Scientist: The target is a TfoX N-terminal domain-containing protein from Advenella, possibly just one domain of it: MSASRDFLEYVLDLLAPLGPITTRRMFGSVGLYLDGRMFAIVSGEDRFYVKSDNQTQGQFDEADCPALTYTTTKPNGESKTVALSFRAPPESVLDDRQQMLDWAQLGLEAAARVPEKKQRARSGGSPTSAYRHRK

The starting design is a 79-residue minibinder: SFSDIFSDEEKFILAQIQKSGELGKKPSEIKKEDLIKERKQIKEAKRITKNKILISILYKMYEKLKRNYLESVRKKLLQ

Computed backbone of the complex, before any changes:
Amino acid sequence: MSASRDFLEYVLDLLAPLGPITTRRMFGSVGLYLDGRMFAIVSGEDRFYVKSDNQTQGQFDEADCPALTYTTTKPNGESKTVALSFRAPPESVLDDRQQMLDWAQLGLEAAARVPEKKQRARSGGSPTSAYRHRK
Amino acid sequence: SFSDIFSDEEKFILAQIQKSGELGKKPSEIKKEDLIKERKQIKEAKRITKNKILISILYKMYEKLKRNYLESVRKKLLQ
């Protein structure tokens, strides 16, 4: 089920105080980015997840926040459930901006701890365009 | 682990393509629509990432699915 436009806009409105969030559609879900880093995902059935990591997982565990999971099928026909590092905050965040912002901040902190890959880092001088030198 | 070398976007791509279940189907269960769906998913993945290693993996998964489909069709024609 694809993420609904109305739900996405509702979530973005709640999160607006965090700063200029950008979005990217990803297989019917929507990745939420701040400072070029994905910190949250909006998916179908009005589901919202924030990024988790080893430092924040205890807070999500204490509140029984379910992980974003998918089931894969192996070549032998067996299925396995794999969890991504994103967790659903308590549903009450959808009705309380301050709770939403507090849980989303955990996602932002986890996103900020992700190392920048060398292949995605770009020097400011790689293309030798005259217009770039003028700036 | 493999999860340590892929970004969050790349892990999400892998999860969505593996979730579809086309790659776990028996050759006799593979339909032409499964191939069309898998190509659409790879097109979507290429829009999300420029990681050539991941894209190569996705194409290898597609080529295996296509080979199994064509083999299944050939066997049905010989029955």
């Amino acid at each position: 089920m694809s993420a609904s436009r109305d739900f996405l806009e509702y979530v973005l409105d709640l999160l607006a105080p965090l700063g200029p969030i950008t979005t990217r559609r990803m297989f019917g879900s929507v990745g939420l980015y701040l400072d070029g880093r994905m910190f949250a995902i909006v998916s179908g059935e009005d589901r919202f997840y924030v990024k988790s990591d080893n430092q924040t997982q205890g807070q999500f565990d204490e509140a029984d926040c379910p992980a974003l999971t998918y089931t894969t099928t192996k070549p032998n026909g067996e299925s396995k459930t794999v969890a991504l590092s994103f967790r659903a905050p308590p549903e009450s965040v959808l009705d309380d901006r301050q709770q939403m912002l507090d849980w989303a901040q955990l996602g932002l902190e986890a996103a900020a701890r992700v190392p920048e890959k060398k292949q995605r880092a770009r020097s400011g001088g790689s293309p030798t365009s005259a217009y770039r030198h003028r700036k | 682990s493999f999860s340590d070398i892929f970004s969050d976007e790349e892990k999400f791509i892998l999860a969505q393509i593996q979730k579809s279940g086309e790659l776990g189907k028996k050759p006799s269960e593979i339909k032409k629509e499964d191939l069309i769906k898998e190509r659409k998913q790879i097109k979507e993945a290429k829009r999300i990432t420029k990681n050539k290693i991941l894209i190569s993996i996705l194409y290898k998964m597609y080529e295996k699915l296509k080979r199994n489909y064509l083999e299944s069709v050939r066997k049905k024609l010989l029955q």

How does it sit?

Colleague: All structures and binding effects here are computed, not measured, and may be mistaken. The binder's first helix lies across the target's strands, with F12 against target M26, F27, S29, I41 and L84. Its second helix meets the target stretch from R24 to F27.

Scientist: Each round modifies the best design so far, the incumbent. Evaluate E44->D. This second-helix glutamate touches target F27 and hydrogen-bonds to its backbone.

Colleague: It probably underperforms the start by far. D44 has no lasting contact, and binder R47 loses its backbone hydrogen bond to target R24. Aspartate, one carbon shorter, seems to lack the reach.

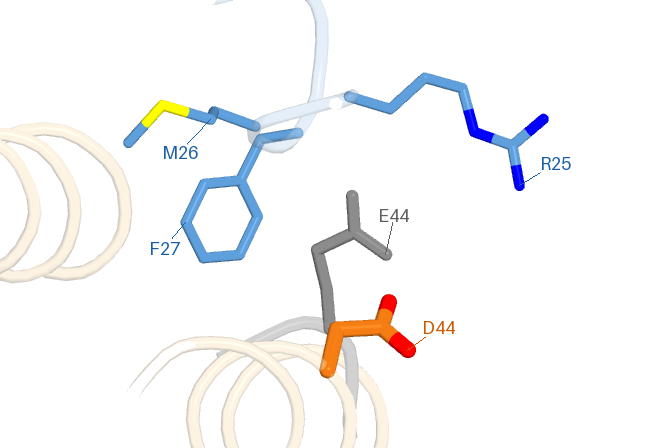
E44->D beside target R25, M26 and F27, with the old side chain gray, the new one orange and target residues blue. Each close-up shows one of several predicted models, with close polar atoms joined by dashes; the discussion ignores those that don't recur across predictions.

Scientist: Do D8->L, K11->M and Q41->W destabilize the association? D8 forms a salt bridge with target K51 and touches F86, K11 grazes target L84, and Q41 meets target F27.

Colleague: Yes, greatly, by prediction. L8 touches target M38 and K51, while M11 and W41 keep their predecessors' partners. Losing the salt bridge is a plausible cause, though not isolated here.

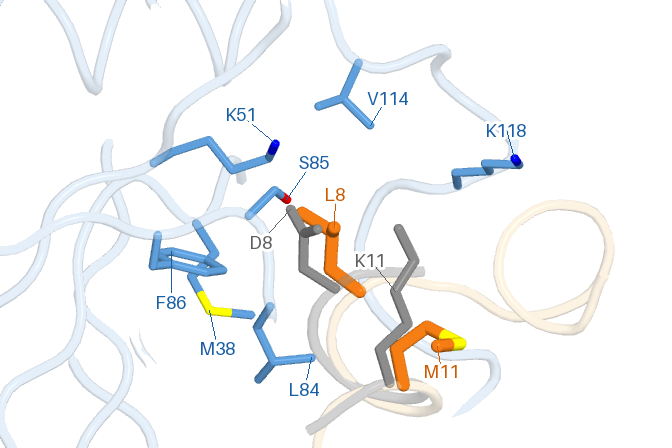
D8->L and K11->M near target M38, K51, L84 and F86.

Scientist: I'm curious whether F12->W, amid that largely hydrophobic target patch, holds the target more firmly.

Colleague: No, about as firmly in the model. W12 adds target V30, G31 and M38 and hydrogen-bonds to S29. But the binder shifts, and several contacts with target F27 disappear, perhaps cancelling the gains.

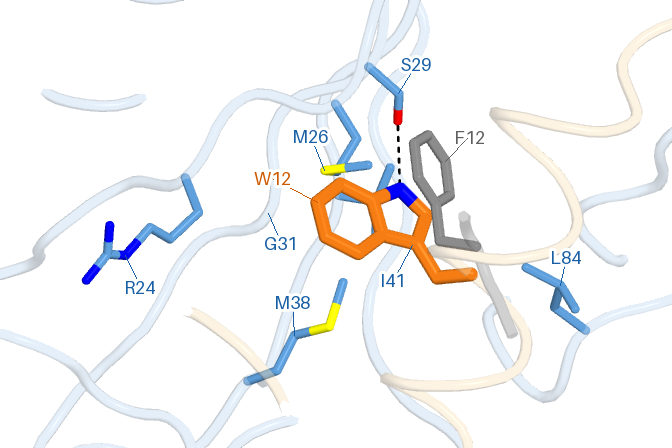
F12->W among target M26, S29, M38, I41 and L84.

Scientist: Evaluate E10->D, at a first-helix position without a persistent target contact.

Colleague: It probably outperforms the start, and becomes the incumbent. D10 has no persistent partner either, so the contacts don't explain the gain.

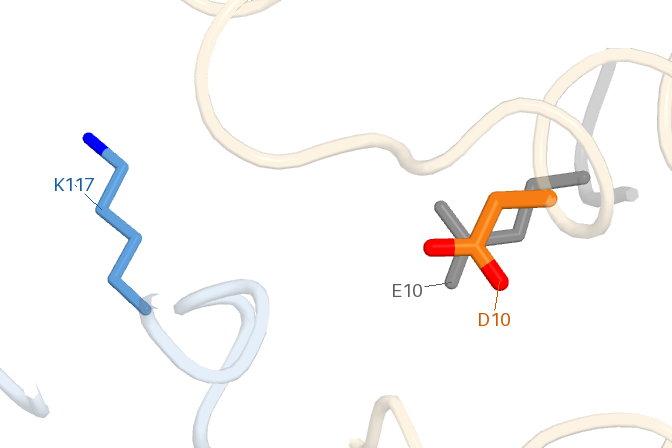
E10->D near target K117.

Scientist: Do F12->I, K26->E and E44->L weaken the association? F12 occupies its patch, now including target Y70, loop residue K26 brushes target P75, and E44 bonds to target F27.

Colleague: Yes, predicted stability falls sharply. The binder shifts, I12 reaches only target M26, M38 and I41, and E26 has no regular partner. L44 touches target F27 but cannot hydrogen-bond through its side chain. Either loss of grip could matter.

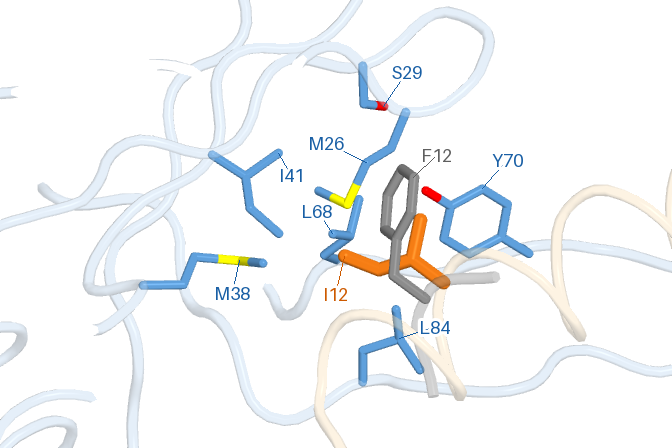
F12->I among target M26, M38, I41, Y70 and L84.

Scientist: Is the target held more firmly with F6->M, F12->Y and Q41->P? F6 is a loop residue without a regular partner, F12 covers the patch, and Q41 touches target F27.

Colleague: No, far less firmly, the prediction says, and no reliable binding arrangement emerges. Proline could disrupt the second helix, or tyrosine's hydroxyl might suit the patch poorly.

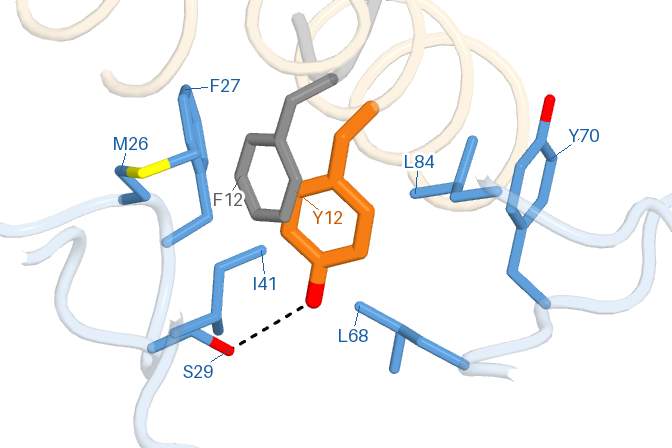
F12->Y with target M26, F27, I41, Y70 and L84.

Scientist: Evaluate E44->D on the D10 incumbent, where E44 still bonds to target F27's backbone.

Colleague: It probably underperforms. D44 touches target F27 this time but lacks the hydrogen bond, again suggesting that length matters.

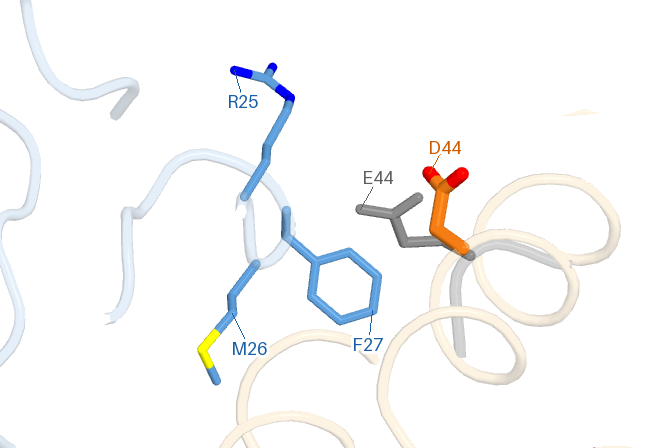
E44->D alongside target R25, M26 and F27.

Scientist: Does I48->M destabilize the complex? This second-helix isoleucine rests on target M26 and F27, and its backbone hydrogen-bonds to target R24.

Colleague: Yes, the modelled association is less stable. M48 keeps both hydrophobic neighbours but loses the bond. Flexible methionine may position the backbone less well than branched isoleucine.

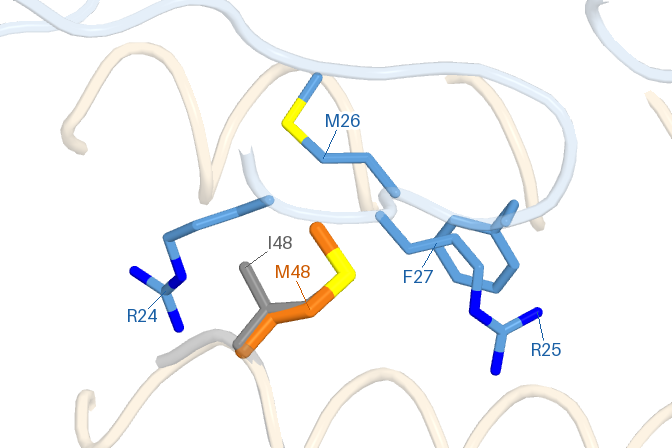
I48->M next to target R24, M26 and F27.

Scientist: Does D8->Q, replacing the first-helix partner of target K51 and F86, give a firmer hold?

Colleague: No, a much looser one is predicted. Q8 only skims target M38, K51, S85 and F86. Like leucine earlier, it is neutral, which suggests that the target's lysine needs a negative partner.

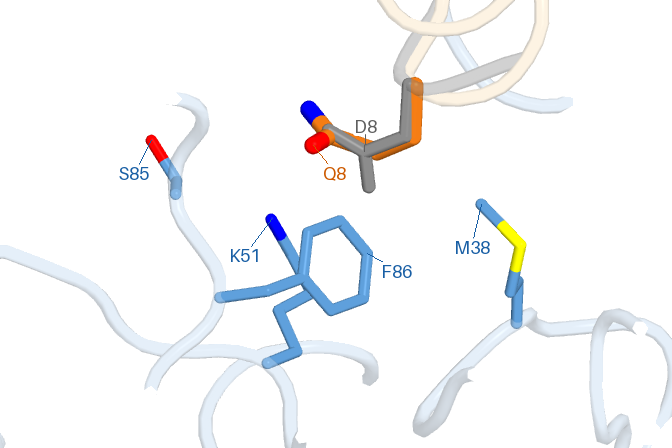
D8->Q near target M38, K51, S85 and F86.

Scientist: Evaluate F12->L, A15->G and K52->Y. F12 covers the patch, A15 touches target Y70 and L84, and third-helix K52 grazes target S123.

Colleague: It probably falls far below the incumbent. The binder shifts, L12 misses target F27, S29 and Y70, G15 scarcely meets Y70, and Y52 has no lasting partner. Reduced packing and glycine's tendency to loosen helices may both contribute.

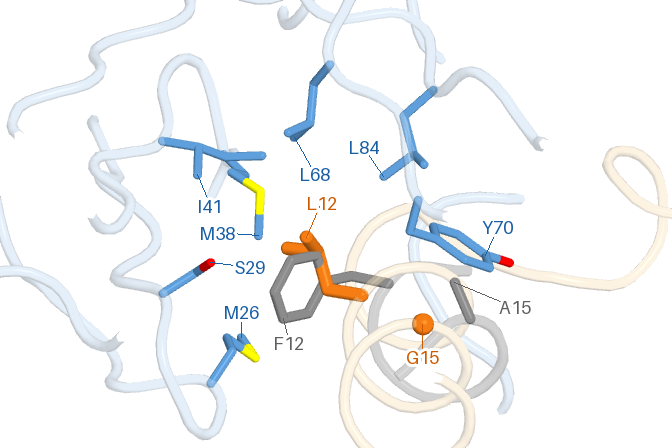
F12->L and A15->G facing target M26, I41, Y70 and L84.

Scientist: Do E9->I, F12->I and I48->V make the association less stable? E9 hydrogen-bonds to target Y33 and touches M38, while F12 and I48 both meet target M26 and F27.

Colleague: Yes, much less in the prediction, which cannot place the binder reliably. Removing a hydrogen-bond acceptor while shrinking two hydrophobic side chains may be too much at once.

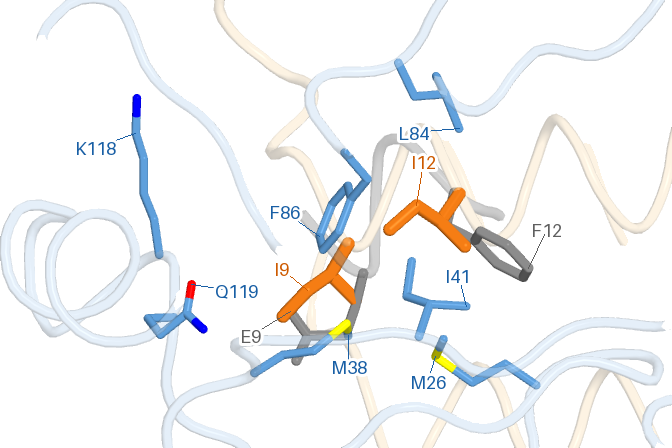
F12->I and E9->I near target M26, M38, I41 and L84.

Scientist: What about F2->Y, R39->K and L54->F: a firmer hold? They sit in the opening loop, second helix and third helix, none consistently touching the target.

Colleague: Yes, firmer by prediction, and all three join D10 in the incumbent. The new residues also lack consistent contacts, so the interface offers no explanation, and none earns individual credit.

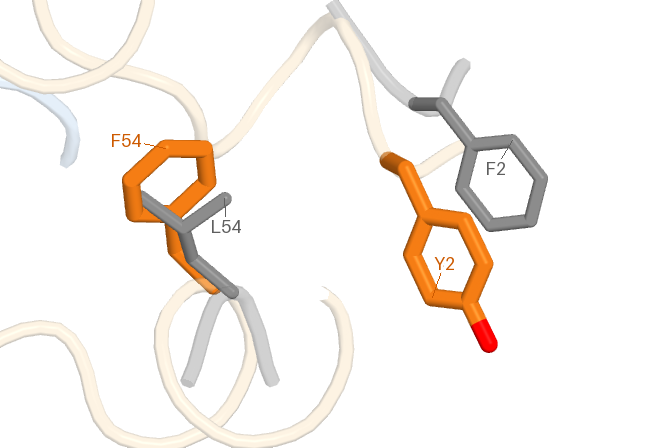
L54->F and F2->Y, with no target residue close enough to draw.

Scientist: Evaluate G24->N. This loop glycine brushes target T73, K74 and P75.

Colleague: It probably matches the incumbent, which stays. N24 hydrogen-bonds to target T72 and the backbone of T73. Such bonds may merely replace ones made with water.

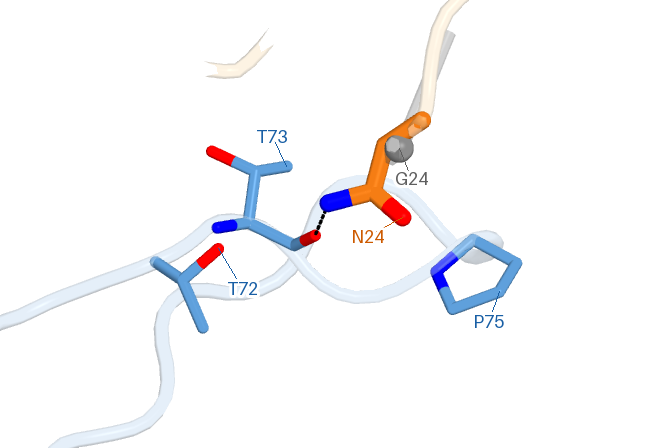
G24->N beside target T72, T73 and P75.

Scientist: Do S3->V, F6->H and A45->N destabilize the association? In the opening loop, S3 has no regular partner and F6 grazes target K118. Second-helix A45 grazes target F27.

Colleague: Yes, severely in the model, with no dependable placement. Those faint contacts explain little, though asparagine favors helices less than alanine does.

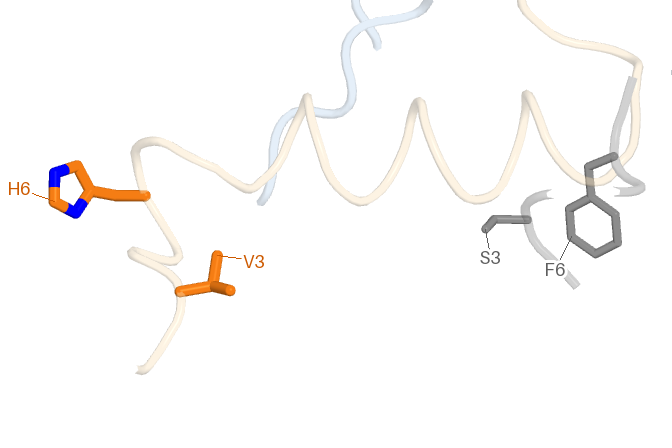
S3->V and F6->H laid onto the earlier design's pose, with no target residue near enough to draw.

Scientist: Would S3->Y, E9->S and K25->R hold the target more firmly? S3 lacks a partner, E9 bonds to target Y33 and touches M38, and loop residue K25 brushes target P75.

Colleague: No, far less firmly, as predicted. S9 hardly reaches target Y33 or M38, and Y3 and R25 make no lasting contact. The lost hydrogen bond is the likeliest cause, though not isolated.

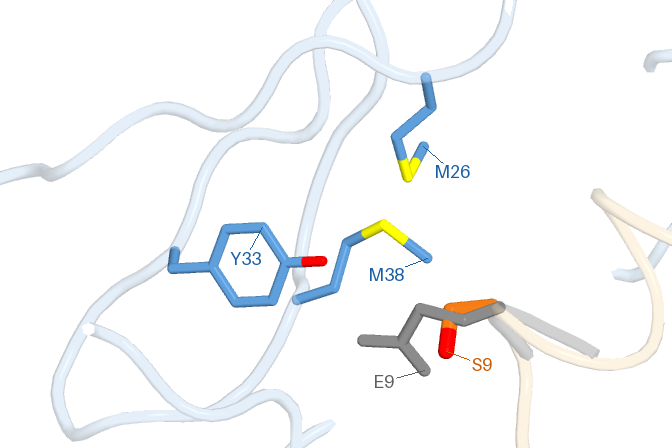
E9->S near target M26, Y33 and M38.

Scientist: Evaluate F12->D alone, replacing the ring that spans target M26, I41, Y70 and L84.

Colleague: It probably underperforms by far, and no trustworthy complex emerges. Burying a small, charged side chain among hydrophobic ones is likely costly.

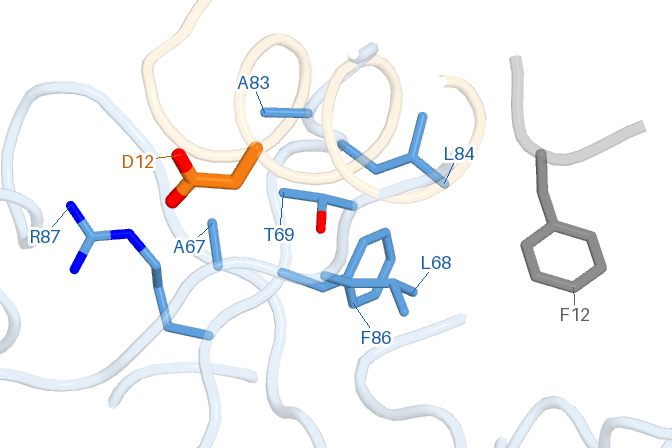
F12->D laid onto the earlier design's pose, near target L68, L84 and F86.

Scientist: Does F12->E, a longer acid at that same patch, destabilize the association?

Colleague: Yes, a large loss is predicted, again without a reliable placement. Extra length apparently cannot offset the charge and missing ring.

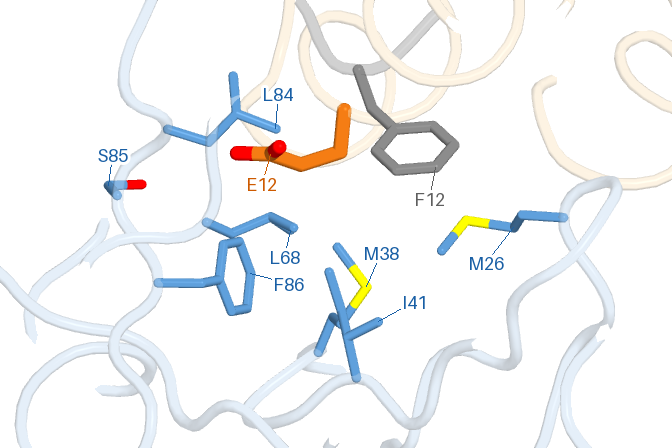
F12->E among target M26, M38, I41 and L84.

Scientist: I wonder whether S7->D, E44->D and K52->E give a firmer hold. Loop residue S7 skims target K118, E44 bonds to target F27, and K52 now has no regular partner.

Colleague: No, the computed hold is weaker. D7 and E52 find no lasting partners. D44 touches target F27 without the bond, and binder R47 loses its bond to target R25's backbone. That fits the earlier E44->D results, though the other replacements may contribute.

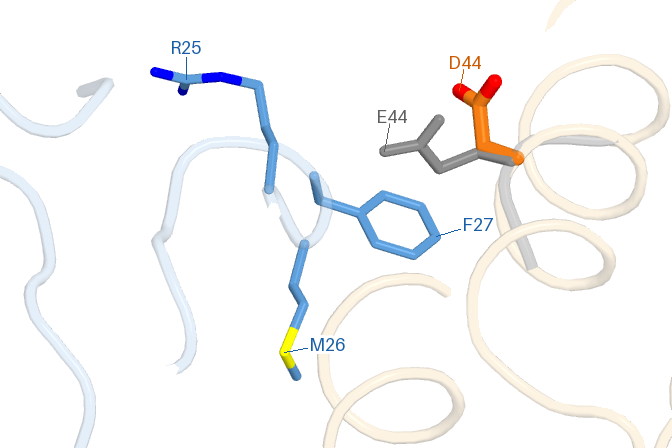
E44->D against target R25, M26 and F27.

Scientist: Evaluate S3->Q, K19->A and I48->T. S3 lacks a partner, first-helix K19 touches target Y70, and I48 meets target R24, M26 and F27.

Colleague: It probably underperforms the incumbent. Q3 remains unpartnered and A19 still touches target Y70. T48 keeps target R24 and M26 but loses F27, and binder R47 loses its bond to target R25. Threonine may be too small and polar, but it isn't tested alone.

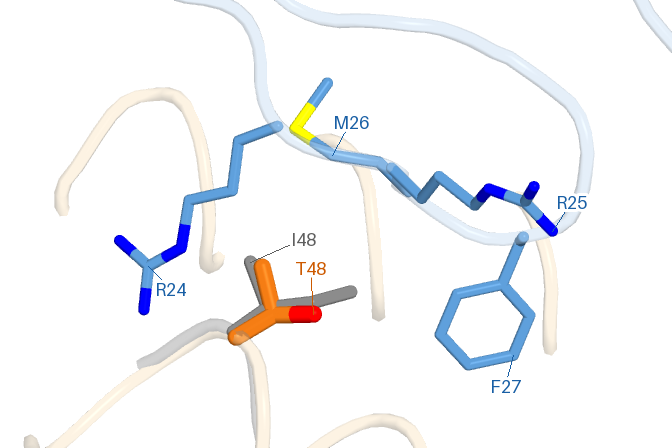
I48->T beside target R24, M26 and F27.

Scientist: Which design comes out best?

Colleague: The one carrying F2->Y, E10->D, R39->K and L54->F, predicted to bind far better than the start, although none of these residues consistently touches the target: SYSDIFSDEDKFILAQIQKSGELGKKPSEIKKEDLIKEKKQIKEAKRITKNKIFISILYKMYEKLKRNYLESVRKKLLQ

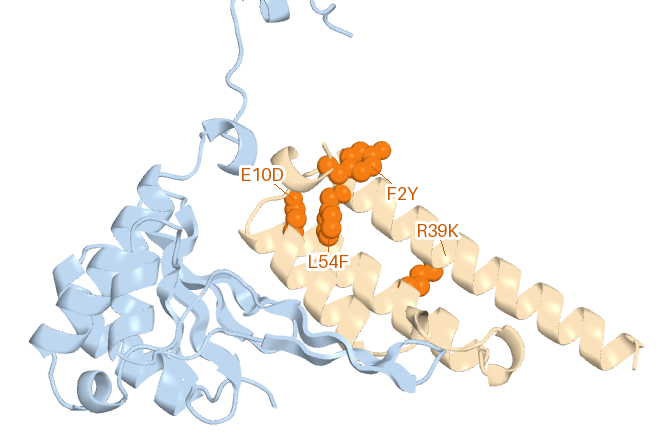
The final complex, with the target pale blue, the binder pale orange and side chains differing from the start as orange spheres.

Scientist: So what does this target want from a binder?

Colleague: The predictions favor a large aromatic at binder position 12, phenylalanine or about equally tryptophan, over the patch around target M26, I41 and L84. They favor aspartate at 8 for target K51, and glutamate at 44, long enough to reach target F27's backbone. Isoleucine at 48 suits target M26 and F27. On less direct evidence, keep glutamate at 9 for target Y33 and alanine at 15 against target Y70 and L84. Avoid an acid at 12, a neutral residue at 8, a shortened acid at 44 and methionine at 48, and be wary of smaller aliphatic residues at 12 or of proline and glycine within the contacting helices.